# Reading an antibody interface on RsbW

The surface this antibody covers is mostly helical, with an adjoining loop, and mixes charged side chains with hydrophobic ones. It belongs to the serine-protein kinase RsbW from an unclassified Syntrophorhabdus.

Target: MAENIHTLLSMELPAVLESLPAFSARITGCAKEAGFGERKLGAMELAVEEAIVNIVKYSSSSPDSVITATCGTDGSGAFYITIIDSGPPFDPLERDTPDTRAGIDDRPVGGLGIFFIKEMTDGVTYNREAGKNILTIKMKKQ

Starting antibody Fv: VH: EVQLVESGGGLVQPGGSLRLSCAASGLTILLFSLRWVRQAPGKGLEWVSLIYLSGGTFYADSVKGRFIISRHNSKNILYLQMNSLRAEDTAVYFCARDHQFRVLSVWGQGTAVTVSA VL: DIQLTQSPSFLSASVGDRVTITCRASQGVGYFLAWYQQKPGRAPKLLIYAARYLASGVPSRFSGSGSGTVFTLTISSLQPEDFATYYCQQFLGPSVTFGQGTKLEIK

Backbone model:
């Protein structure tokens, strides 16, 4: 049974890098109002940044491409971030081992950034439904 | 090519104010978190301030309440407003890009600040 | 705050030597550790990120290892241009801290 999540924010913006500050500000703002501290807010900002950058790098050049983000809490106070795009199937959690000889700016999308999301958050899942990529990030309050 | 160039350093009296600038080229500062890091003469590196991509700001305890980090996105400039300066603020001040792994991948060459009577 | 302690604080070695610098964190930081090289009068330069990955343009003689609380930077065959001070940095959260530095002199 999926958690009963109380939605605090739902937003949709163009799938371009210029949308990233707004996604980041709105999502971390909700988490701050829900009582999450600086370390958790920092982890959420990193996770949102990585997810959005991946989508923008792999989304089509279509002017109508959008990213939908929602966030909310469950009964235990855990925070959930869901990021949805309509691009080609792309599961960042099933990436090969990163090329260790590539520089930090040259590494493949979904490499070390997703590894850090897994290490800094309390859960991340990917699902492909109805032509959409759905990435869900969980953060426990404690 | 990505470059960060600091300016605005100089000699200032204790209690005075100074504003540092960091001009960016080859990157759009709106799309990155940015930091100020300082180094007192003959000493190690000390983090000063962070502005997140979201616009959220954080400060080291030693400067909290006296320093204000900000940015002008269309001019592509990061600022550090330093108020109520003390002798211990004497340092070279670097701006740096805070990469998505929170490492400092691009550094400026620094601007020197001297606080003395 | 997470304190980082480097050892040694000062190291003298000859060209061709293998050099190892250790960084100890006061609490676990996972893989969230970086290494920087700073030459006199210059800005720091990122060498290693995420404990073990080389930054762009860093020679392969540099390597990093470790996780949690103990990390090492190794130079496998010291070159004259490696004379510098080396810093570790943790980045778990917004308040980053640096180690006190290790000054490497080449004889």
């Amino acid at each position: 049974m999926a958690e009963n999540i109380h939605t605090l924010l739902s937003m949709e913006l163009p799938a371009v890098l210029e949308s990233l500050p707004a996604f980041s500000a709105r999502i971390t703002g909700c988490a701050k109002e829900a009582g999450f501290g600086e370390r958790k807010l920092g982890a959420m900002e990193l996770a949102v940044e990585e997810a959005i950058v991946n989508i923008v790098k792999y989304s089509s050049s279509s002017p109508d491409s959008v990213i939908t983000a929602t966030c909310g809490t469950d009964g235990s106070g855990a925070f959930y971030i869901t990021i949805i795009d309509s691009g080609p199937p792309f599961d960042p959690l099933e990436r090969d081992t990163p090329d260790t000889r590539a520089g930090i700016d040259d590494r493949p999308v979904g490499g070390l950034g997703i590894f850090f999301i897994k290490e800094m958050t309390d859960g991340v899942t990917y699902n492909r439904e109805a032509g959409k990529n759905i990435l869900t990030i969980k953060m426990k309050k404690q | 090519e990505v470059q960060l160039v600091e300016s605005g350093g100089g000699l200032v009296q204790p209690g005075g104010s100074l504003r540092l600038s960091c001009a960016a080229s080859g990157l759009t500062i709106l799309l990155f978190s940015l930091r100020w890091v300082r180094q007192a003469p003959g000493k190690g590196l000390e983090w000063v301030s962070l502005i997140y991509l979201s616009g959220g700001t954080f400060y080291a305890d030693s400067v909290k309440g006296r320093f204000i980090i900000s940015r002008h996105n269309s001019k592509n400039i990061l600022y550090l407003q330093m108020n109520s300066l003390r002798a211990e603020d004497t340092a070279v001040y670097f701006c740096a890009r805070d990469h998505q792994f929170r490492v400092l991948s691009v550094w400026g060459q620094g601007t020197a600040v001297t606080v003395s009577a | 705050d997470i304190q980082l302690t480097q050892s040694p604080s000062f190291l003298s070695a000859s060209v061709g030597d293998r050099v190892t610098i250790t960084c100890r964190a006061s609490q676990g930081v996972g893989y969230f550790l970086a290494w920087y090289q700073q030459k006199p009068g210059r800005a720091p330069k990122l060498l290693i990120y995420a404990a073990r990955y080389l930054a762009s343009g860093v020679p392969s003689r540099f390597s990093g290892s470790g996780s949690g609380t103990v990390f090492t930077l190794t130079i496998s065959s010291l070159q004259p241009e490696d004379f510098a001070t080396y810093y570790c940095q943790q980045f778990l959260g917004p308040s980053v801290t640096f180690g006190q530095g290790t000054k490497l002199e080449i004889k």

All structures and binding changes here are computed predictions, and none is measured. Antibody residues are marked heavy or light and numbered sequentially along each chain; unmarked residues belong to the target. Each variant is compared with the template, the best design so far.

## Heavy glutamine 100 to arginine

Q: Heavy Gln100, in CDR-H3, hydrogen-bonds to Glu50. What does a positive charge do here?

A: Predicted affinity is higher, and this variant becomes the template. The arginine forms a salt bridge with Glu50, packs against Arg107 and hydrogen-bonds to its backbone. These gains apparently outweigh the like charge of nearby Lys57.

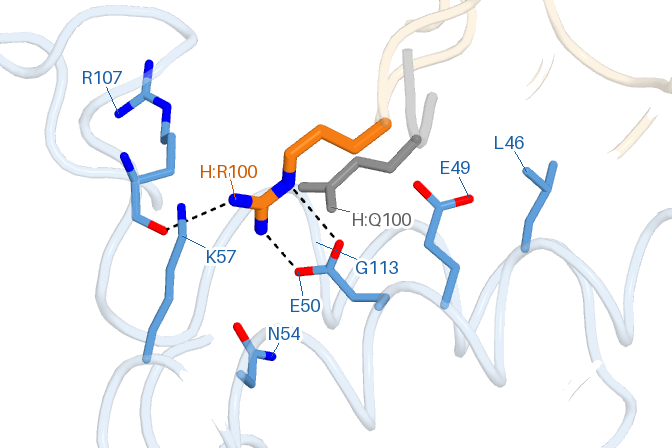
Heavy glutamine 100 to arginine near Glu50 and Arg107, with the old side chain gray, the new orange and the target blue. Only one of the repeated predictions is pictured each time, with dashes for its possible hydrogen bonds; the text goes by what most predictions agree on, which may be fewer bonds.

## Heavy arginine 100 to leucine, light tyrosine 31 to asparagine

Q: Heavy Arg100 engages Glu50 and Arg107, while light Tyr31 rests on Leu112 and Phe115. How do smaller, neutral residues fare?

A: The variant scores far below the template and cannot be placed reliably. Losing the salt bridge, the aromatic packing or both could be responsible.

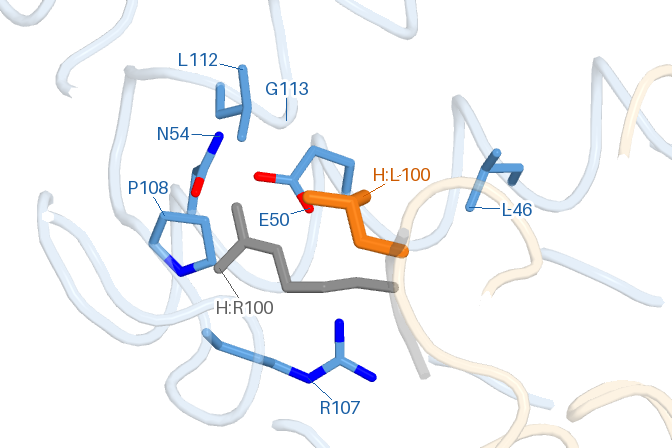
Heavy arginine 100 to leucine near Glu50 and Arg107.

## Heavy phenylalanine 101 to leucine, light phenylalanine 32 to serine

Q: Heavy Phe101 touches Ile104, Arg107 and Leu112; light Phe32 meets Phe115, Phe116 and Glu119. What happens without these rings?

A: Predicted binding is about unchanged, so the template stays. The leucine packs on Ile104 and Phe116, while the serine only grazes Phe116 and Glu119. Neither ring seems essential.

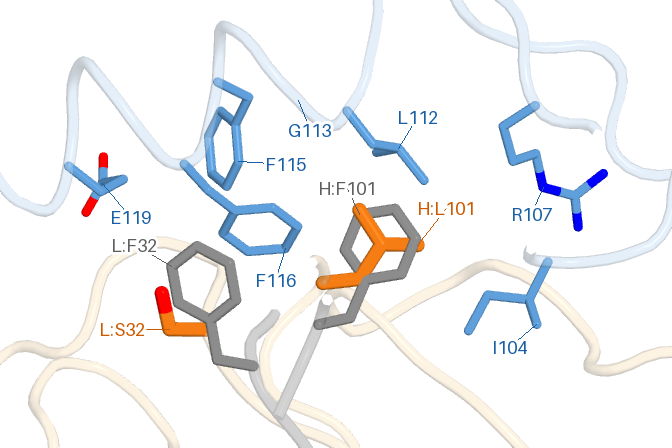
Heavy phenylalanine 101 to leucine and light phenylalanine 32 to serine near Ile104 and Phe116.

## Heavy tyrosine 52 to phenylalanine, heavy serine 54 to phenylalanine

Q: In CDR-H2, heavy Tyr52 lies against Gly42, Glu45 and Leu46. Heavy Ser54 touches Ser24 and Ala25 and hydrogen-bonds to Glu45. Do phenylalanines suit this spot?

A: The pair underperforms in silico and is dropped. Heavy Phe52 loses Leu46, and heavy Phe54 reaches Thr28 and Leu41 but hydrogen-bonds to Glu45 only through its backbone. The serine hydroxyl may be missed, though neither mutation is isolated.

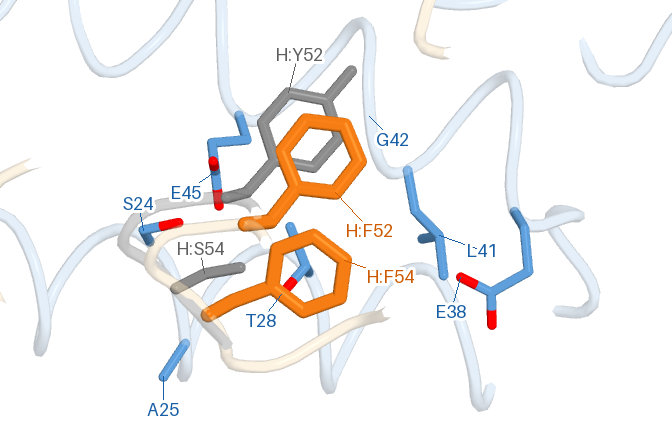
Heavy tyrosine 52 and serine 54, each to phenylalanine, near Gly42 and Glu45.

## Heavy serine 54 to lysine

Q: Heavy Ser54 sits against Ser24 and Ala25, bonded to acidic Glu45. How does a basic residue compare?

A: Predicted affinity is much lower, with no dependable pose. Together with the phenylalanine result, this suggests that a small side chain matters more here than complementary charge.

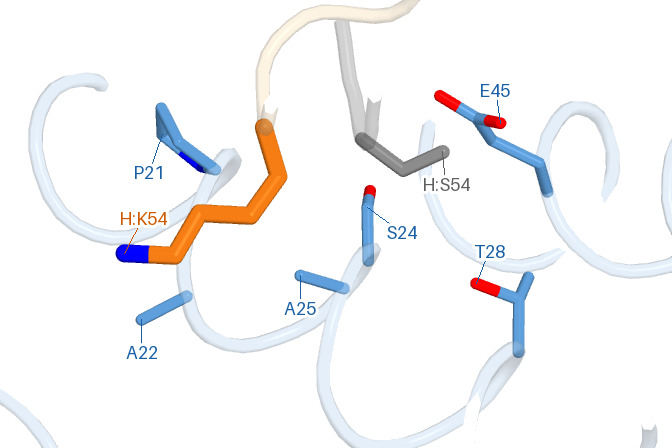
Heavy serine 54 to lysine near Ser24, Ala25 and Glu45.

## Heavy leucine 53 to phenylalanine, heavy phenylalanine 101 to serine

Q: Heavy Leu53 contacts Leu20 and Glu49, and heavy Phe101 contacts Ile104, Arg107 and Leu112. What if one grows and the other shrinks?

A: The variant is far inferior by the score, and its placement is uncertain. The new ring may crowd Leu20, or serine may leave bare a hydrophobic patch that leucine could still cover.

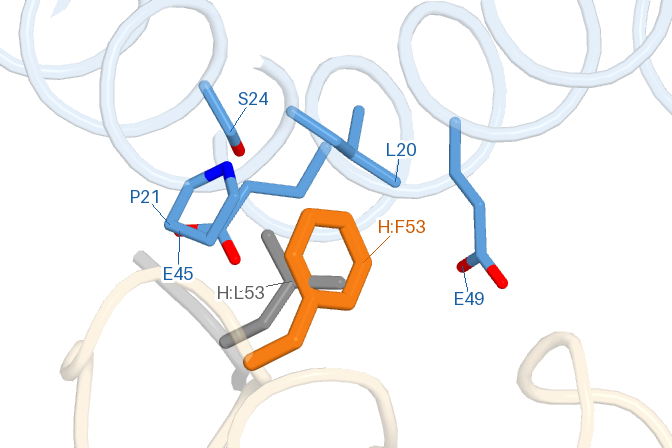
Heavy leucine 53 to phenylalanine near Leu20 and Glu49.

## Heavy arginine 102 to phenylalanine

Q: Heavy Arg102 lies along Leu46 and Phe116. What does an aromatic side chain make of these neighbors?

A: The mutation is predicted to diminish binding. The ring touches Gly42 instead of either hydrophobic residue. Arginine's flexible reach, and perhaps its charge near the target's glutamates, seems to fit better.

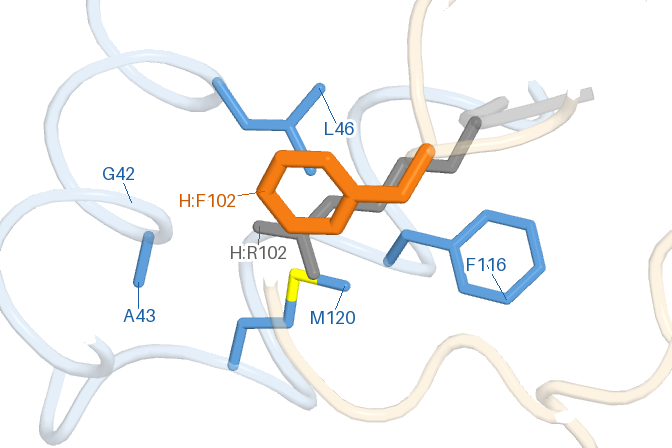
Heavy arginine 102 to phenylalanine near Gly42, Leu46 and Phe116.

## Heavy arginine 102 to glycine, light alanine 50 to arginine

Q: Heavy Arg102 covers Leu46 and Phe116, and light Ala50 touches Leu112. What follows when one site loses an arginine and another gains one?

A: Predicted affinity is far lower, and no trustworthy pose emerges. Glycine gives up side-chain packing, and arginine may be too bulky beside Leu112; their shares cannot be separated.

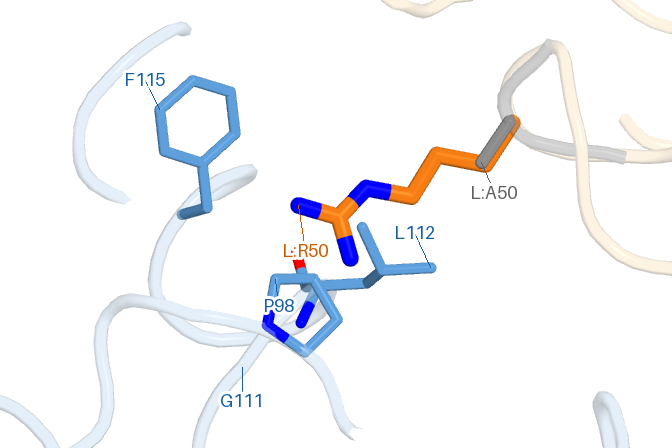
Light alanine 50 to arginine near Leu112 and Phe115, with the variant laid onto the template's pose.

## Light tyrosine 31 to phenylalanine

Q: Light Tyr31 packs against Leu112 and Phe115. Does its hydroxyl matter?

A: The variant scores level with the template and is not kept. The ring still meets Phe115, though not Leu112, so the hydroxyl appears to add little.

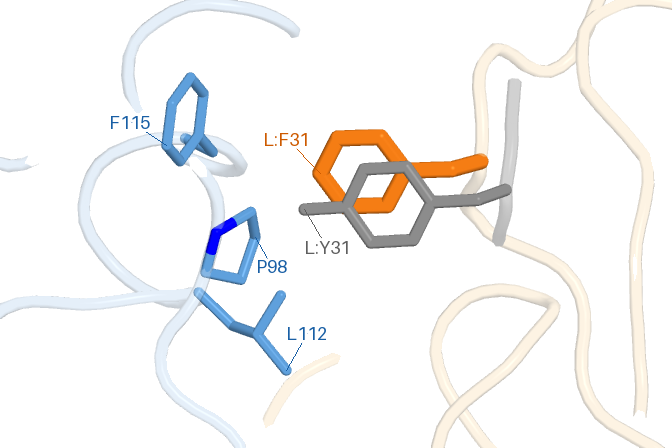
Light tyrosine 31 to phenylalanine near Leu112 and Phe115.

## Heavy arginine 100 to tyrosine, heavy arginine 102 to tyrosine

Q: Heavy Arg100 holds Glu50 and Arg107, and heavy Arg102 rests on Leu46 and Phe116. How do tyrosines compare?

A: They underperform in silico. The antibody shifts, with heavy Tyr100 on Pro108, Leu112 and Phe116 and heavy Tyr102 on Leu46. The new packing apparently fails to repay the lost salt bridge and CDR-H1's lost contact with Pro21.

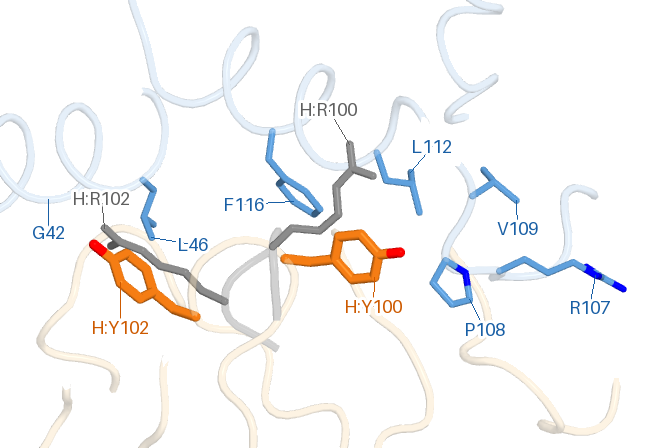
Heavy arginines 100 and 102 to tyrosine near Leu46, Pro108 and Phe116, with the template laid onto the variant's pose.

## Heavy leucine 53 to proline, light phenylalanine 32 to methionine

Q: Heavy Leu53 touches Leu20 and Glu49; light Phe32 touches Phe115, Phe116 and Glu119. What comes of stiffening one site and loosening the other?

A: The pair is predicted to boost binding, and both mutations enter the template. Proline keeps Leu20, and methionine keeps Phe116 and Glu119. Contacts alone do not explain the gain, though proline may steady its loop.

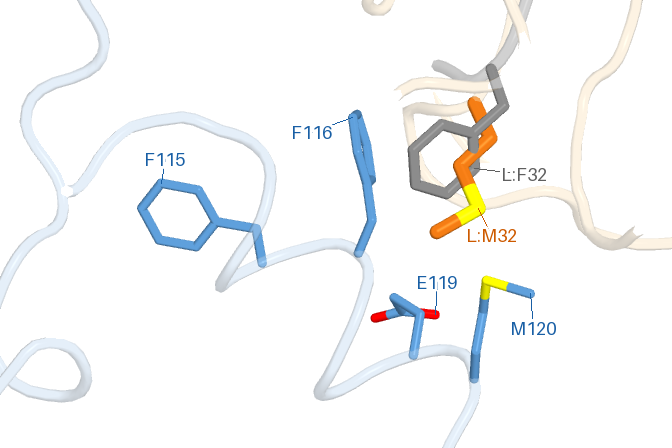
Light phenylalanine 32 to methionine near Phe116 and Glu119.

## Light tyrosine 31 to isoleucine, light alanine 55 to glutamine

Q: In this template, neither light Tyr31 nor light Ala55 touches the target consistently. What do their replacements bring?

A: Predicted affinity holds roughly steady, and the template stands. Isoleucine meets Phe115 and Phe116, and glutamine hydrogen-bonds to the Ile104 backbone. Lost salt bridges, from heavy Lys64 to Glu38 and heavy Arg102 to Glu49, may offset these gains.

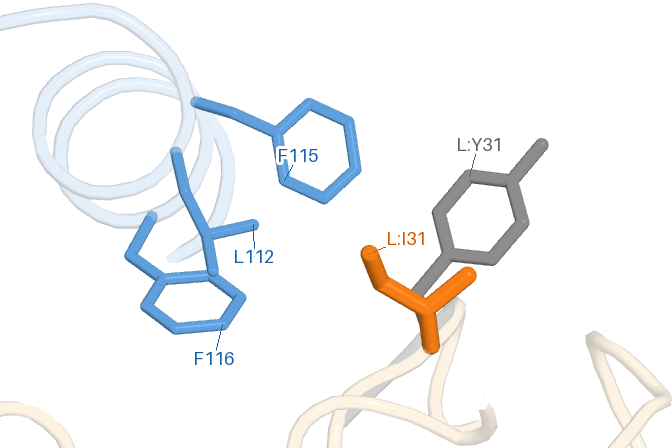
Light tyrosine 31 to isoleucine near Phe115 and Phe116.

## Heavy leucine 31 to isoleucine, light tyrosine 49 to methionine

Q: Heavy Leu31 sits on Leu17 and Pro21, and light Tyr49, a framework residue, on Leu112. How do other hydrophobic shapes fare?

A: They score far below the template. Both keep their partners, but the antibody shifts and loses its salt bridges to Glu38 and Glu49. Either original shape may help set the binding angle.

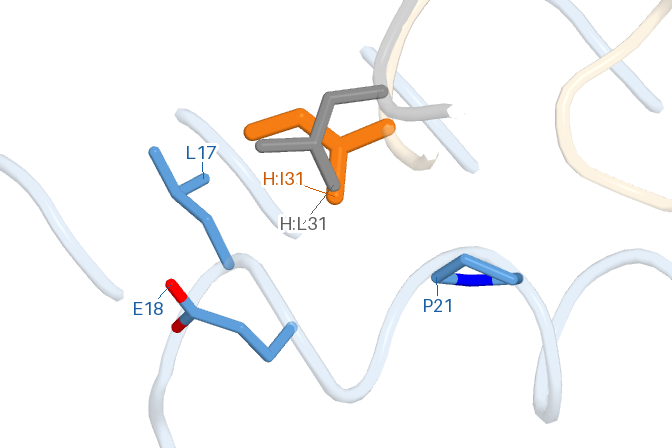
Heavy leucine 31 to isoleucine near Leu17 and Pro21.

## Heavy arginine 97 to phenylalanine, light proline 94 to isoleucine

Q: Heavy Arg97 has no consistent target contact in this template, and light Pro94 just brushes Arg39. What do hydrophobic replacements do?

A: The variant is inferior by the score. Isoleucine packs on Arg39 and Gly42, while phenylalanine finds no steady partner. The contacts leave the loss unexplained; either original residue might support its loop's shape.

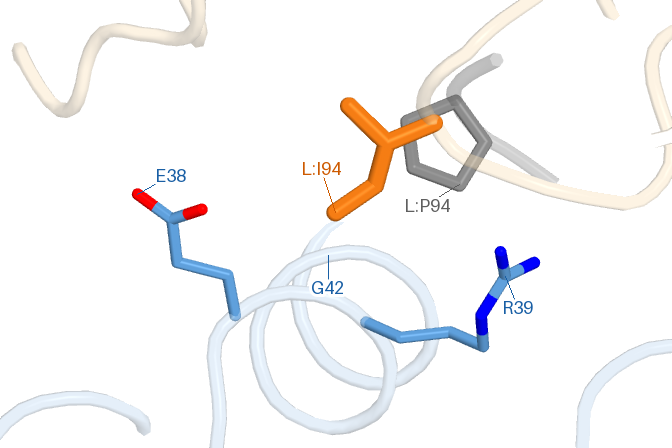
Light proline 94 to isoleucine near Arg39 and Gly42.

## Light glycine 30 to serine, light alanine 55 to glutamine

Q: Light Gly30 and light Ala55 both lack steady target contacts. What do polar side chains change?

A: This variant outperforms the template in silico and replaces it. Serine skims Phe115 and Glu119, glutamine again bonds to the Ile104 backbone, and light Tyr49 gains Gly103 and Arg107. A closer fit to this target loop may help, but glutamine's earlier pairing gave no gain, so it cannot take sole credit.

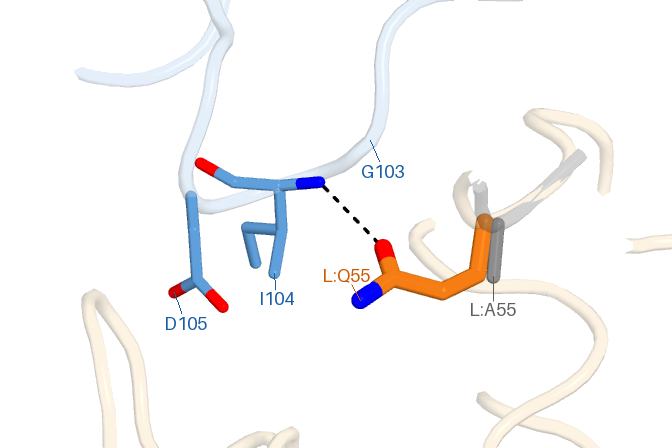
Light alanine 55 to glutamine near Gly103, Ile104 and Asp105.

## Heavy histidine 99 to alanine, light leucine 92 to arginine

Q: Heavy His99 only grazes Ile104 and Asp105, as light Leu92 does Met120. What results from trimming one and charging the other?

A: Predicted affinity is higher, and both mutations are kept. Alanine packs on Ile104, while arginine lightly touches Glu119 and Met120 without a salt bridge. A snugger fit at Ile104 or attraction to Glu119 could contribute.

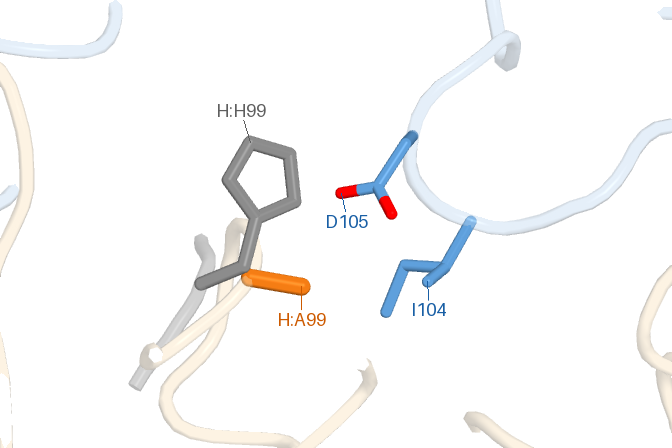
Heavy histidine 99 to alanine near Ile104 and Asp105.

## What this target wants

That last variant is the best overall and scores far above the start, with a confidently modelled interface. It carries heavy Pro53, Ala99 and Arg100, and light Ser30, Met32, Gln55 and Arg92.

Final design: VH: EVQLVESGGGLVQPGGSLRLSCAASGLTILLFSLRWVRQAPGKGLEWVSLIYPSGGTFYADSVKGRFIISRHNSKNILYLQMNSLRAEDTAVYFCARDARFRVLSVWGQGTAVTVSA VL: DIQLTQSPSFLSASVGDRVTITCRASQGVSYMLAWYQQKPGRAPKLLIYAARYLQSGVPSRFSGSGSGTVFTLTISSLQPEDFATYYCQQFRGPSVTFGQGTKLEIK

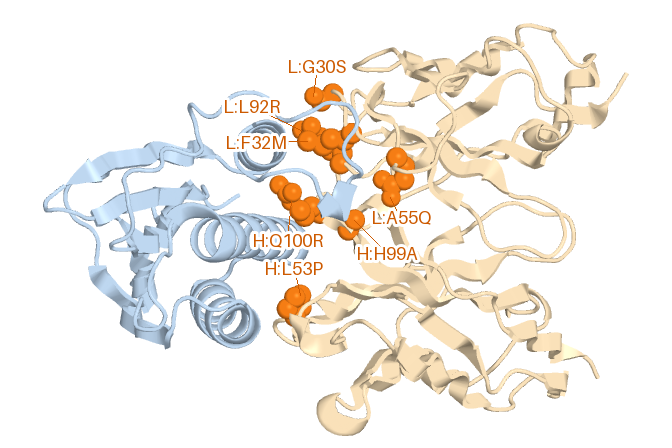
The final complex, with the target pale blue, the antibody pale orange and mutated side chains as orange spheres.

The predictions favor arginine at heavy 100, paired with Glu50 and the Arg107 backbone, the only gain traced to a single mutation. They also favor arginine at heavy 102 beside Leu46, a small hydrogen-bonding residue at heavy 54 for Glu45, and a hydrophobic one at heavy 101 for Ile104 and Phe116.

Around this core, heavy Leu31 and Pro53 cover Pro21, light Tyr31 and Met32 cover Phe116, and light Tyr49 and Gln55 hold the stretch from Ala102 to Arg107. Light 31 and 32 appear the most tolerant of substitution.

The predictions discourage bulk at heavy 54 and replacing heavy Arg100 or Arg102 with aromatics. On weaker, paired evidence, they also discourage serine at heavy 101, large residues at heavy 53 or light 50, and reshaping heavy Leu31 or light Tyr49.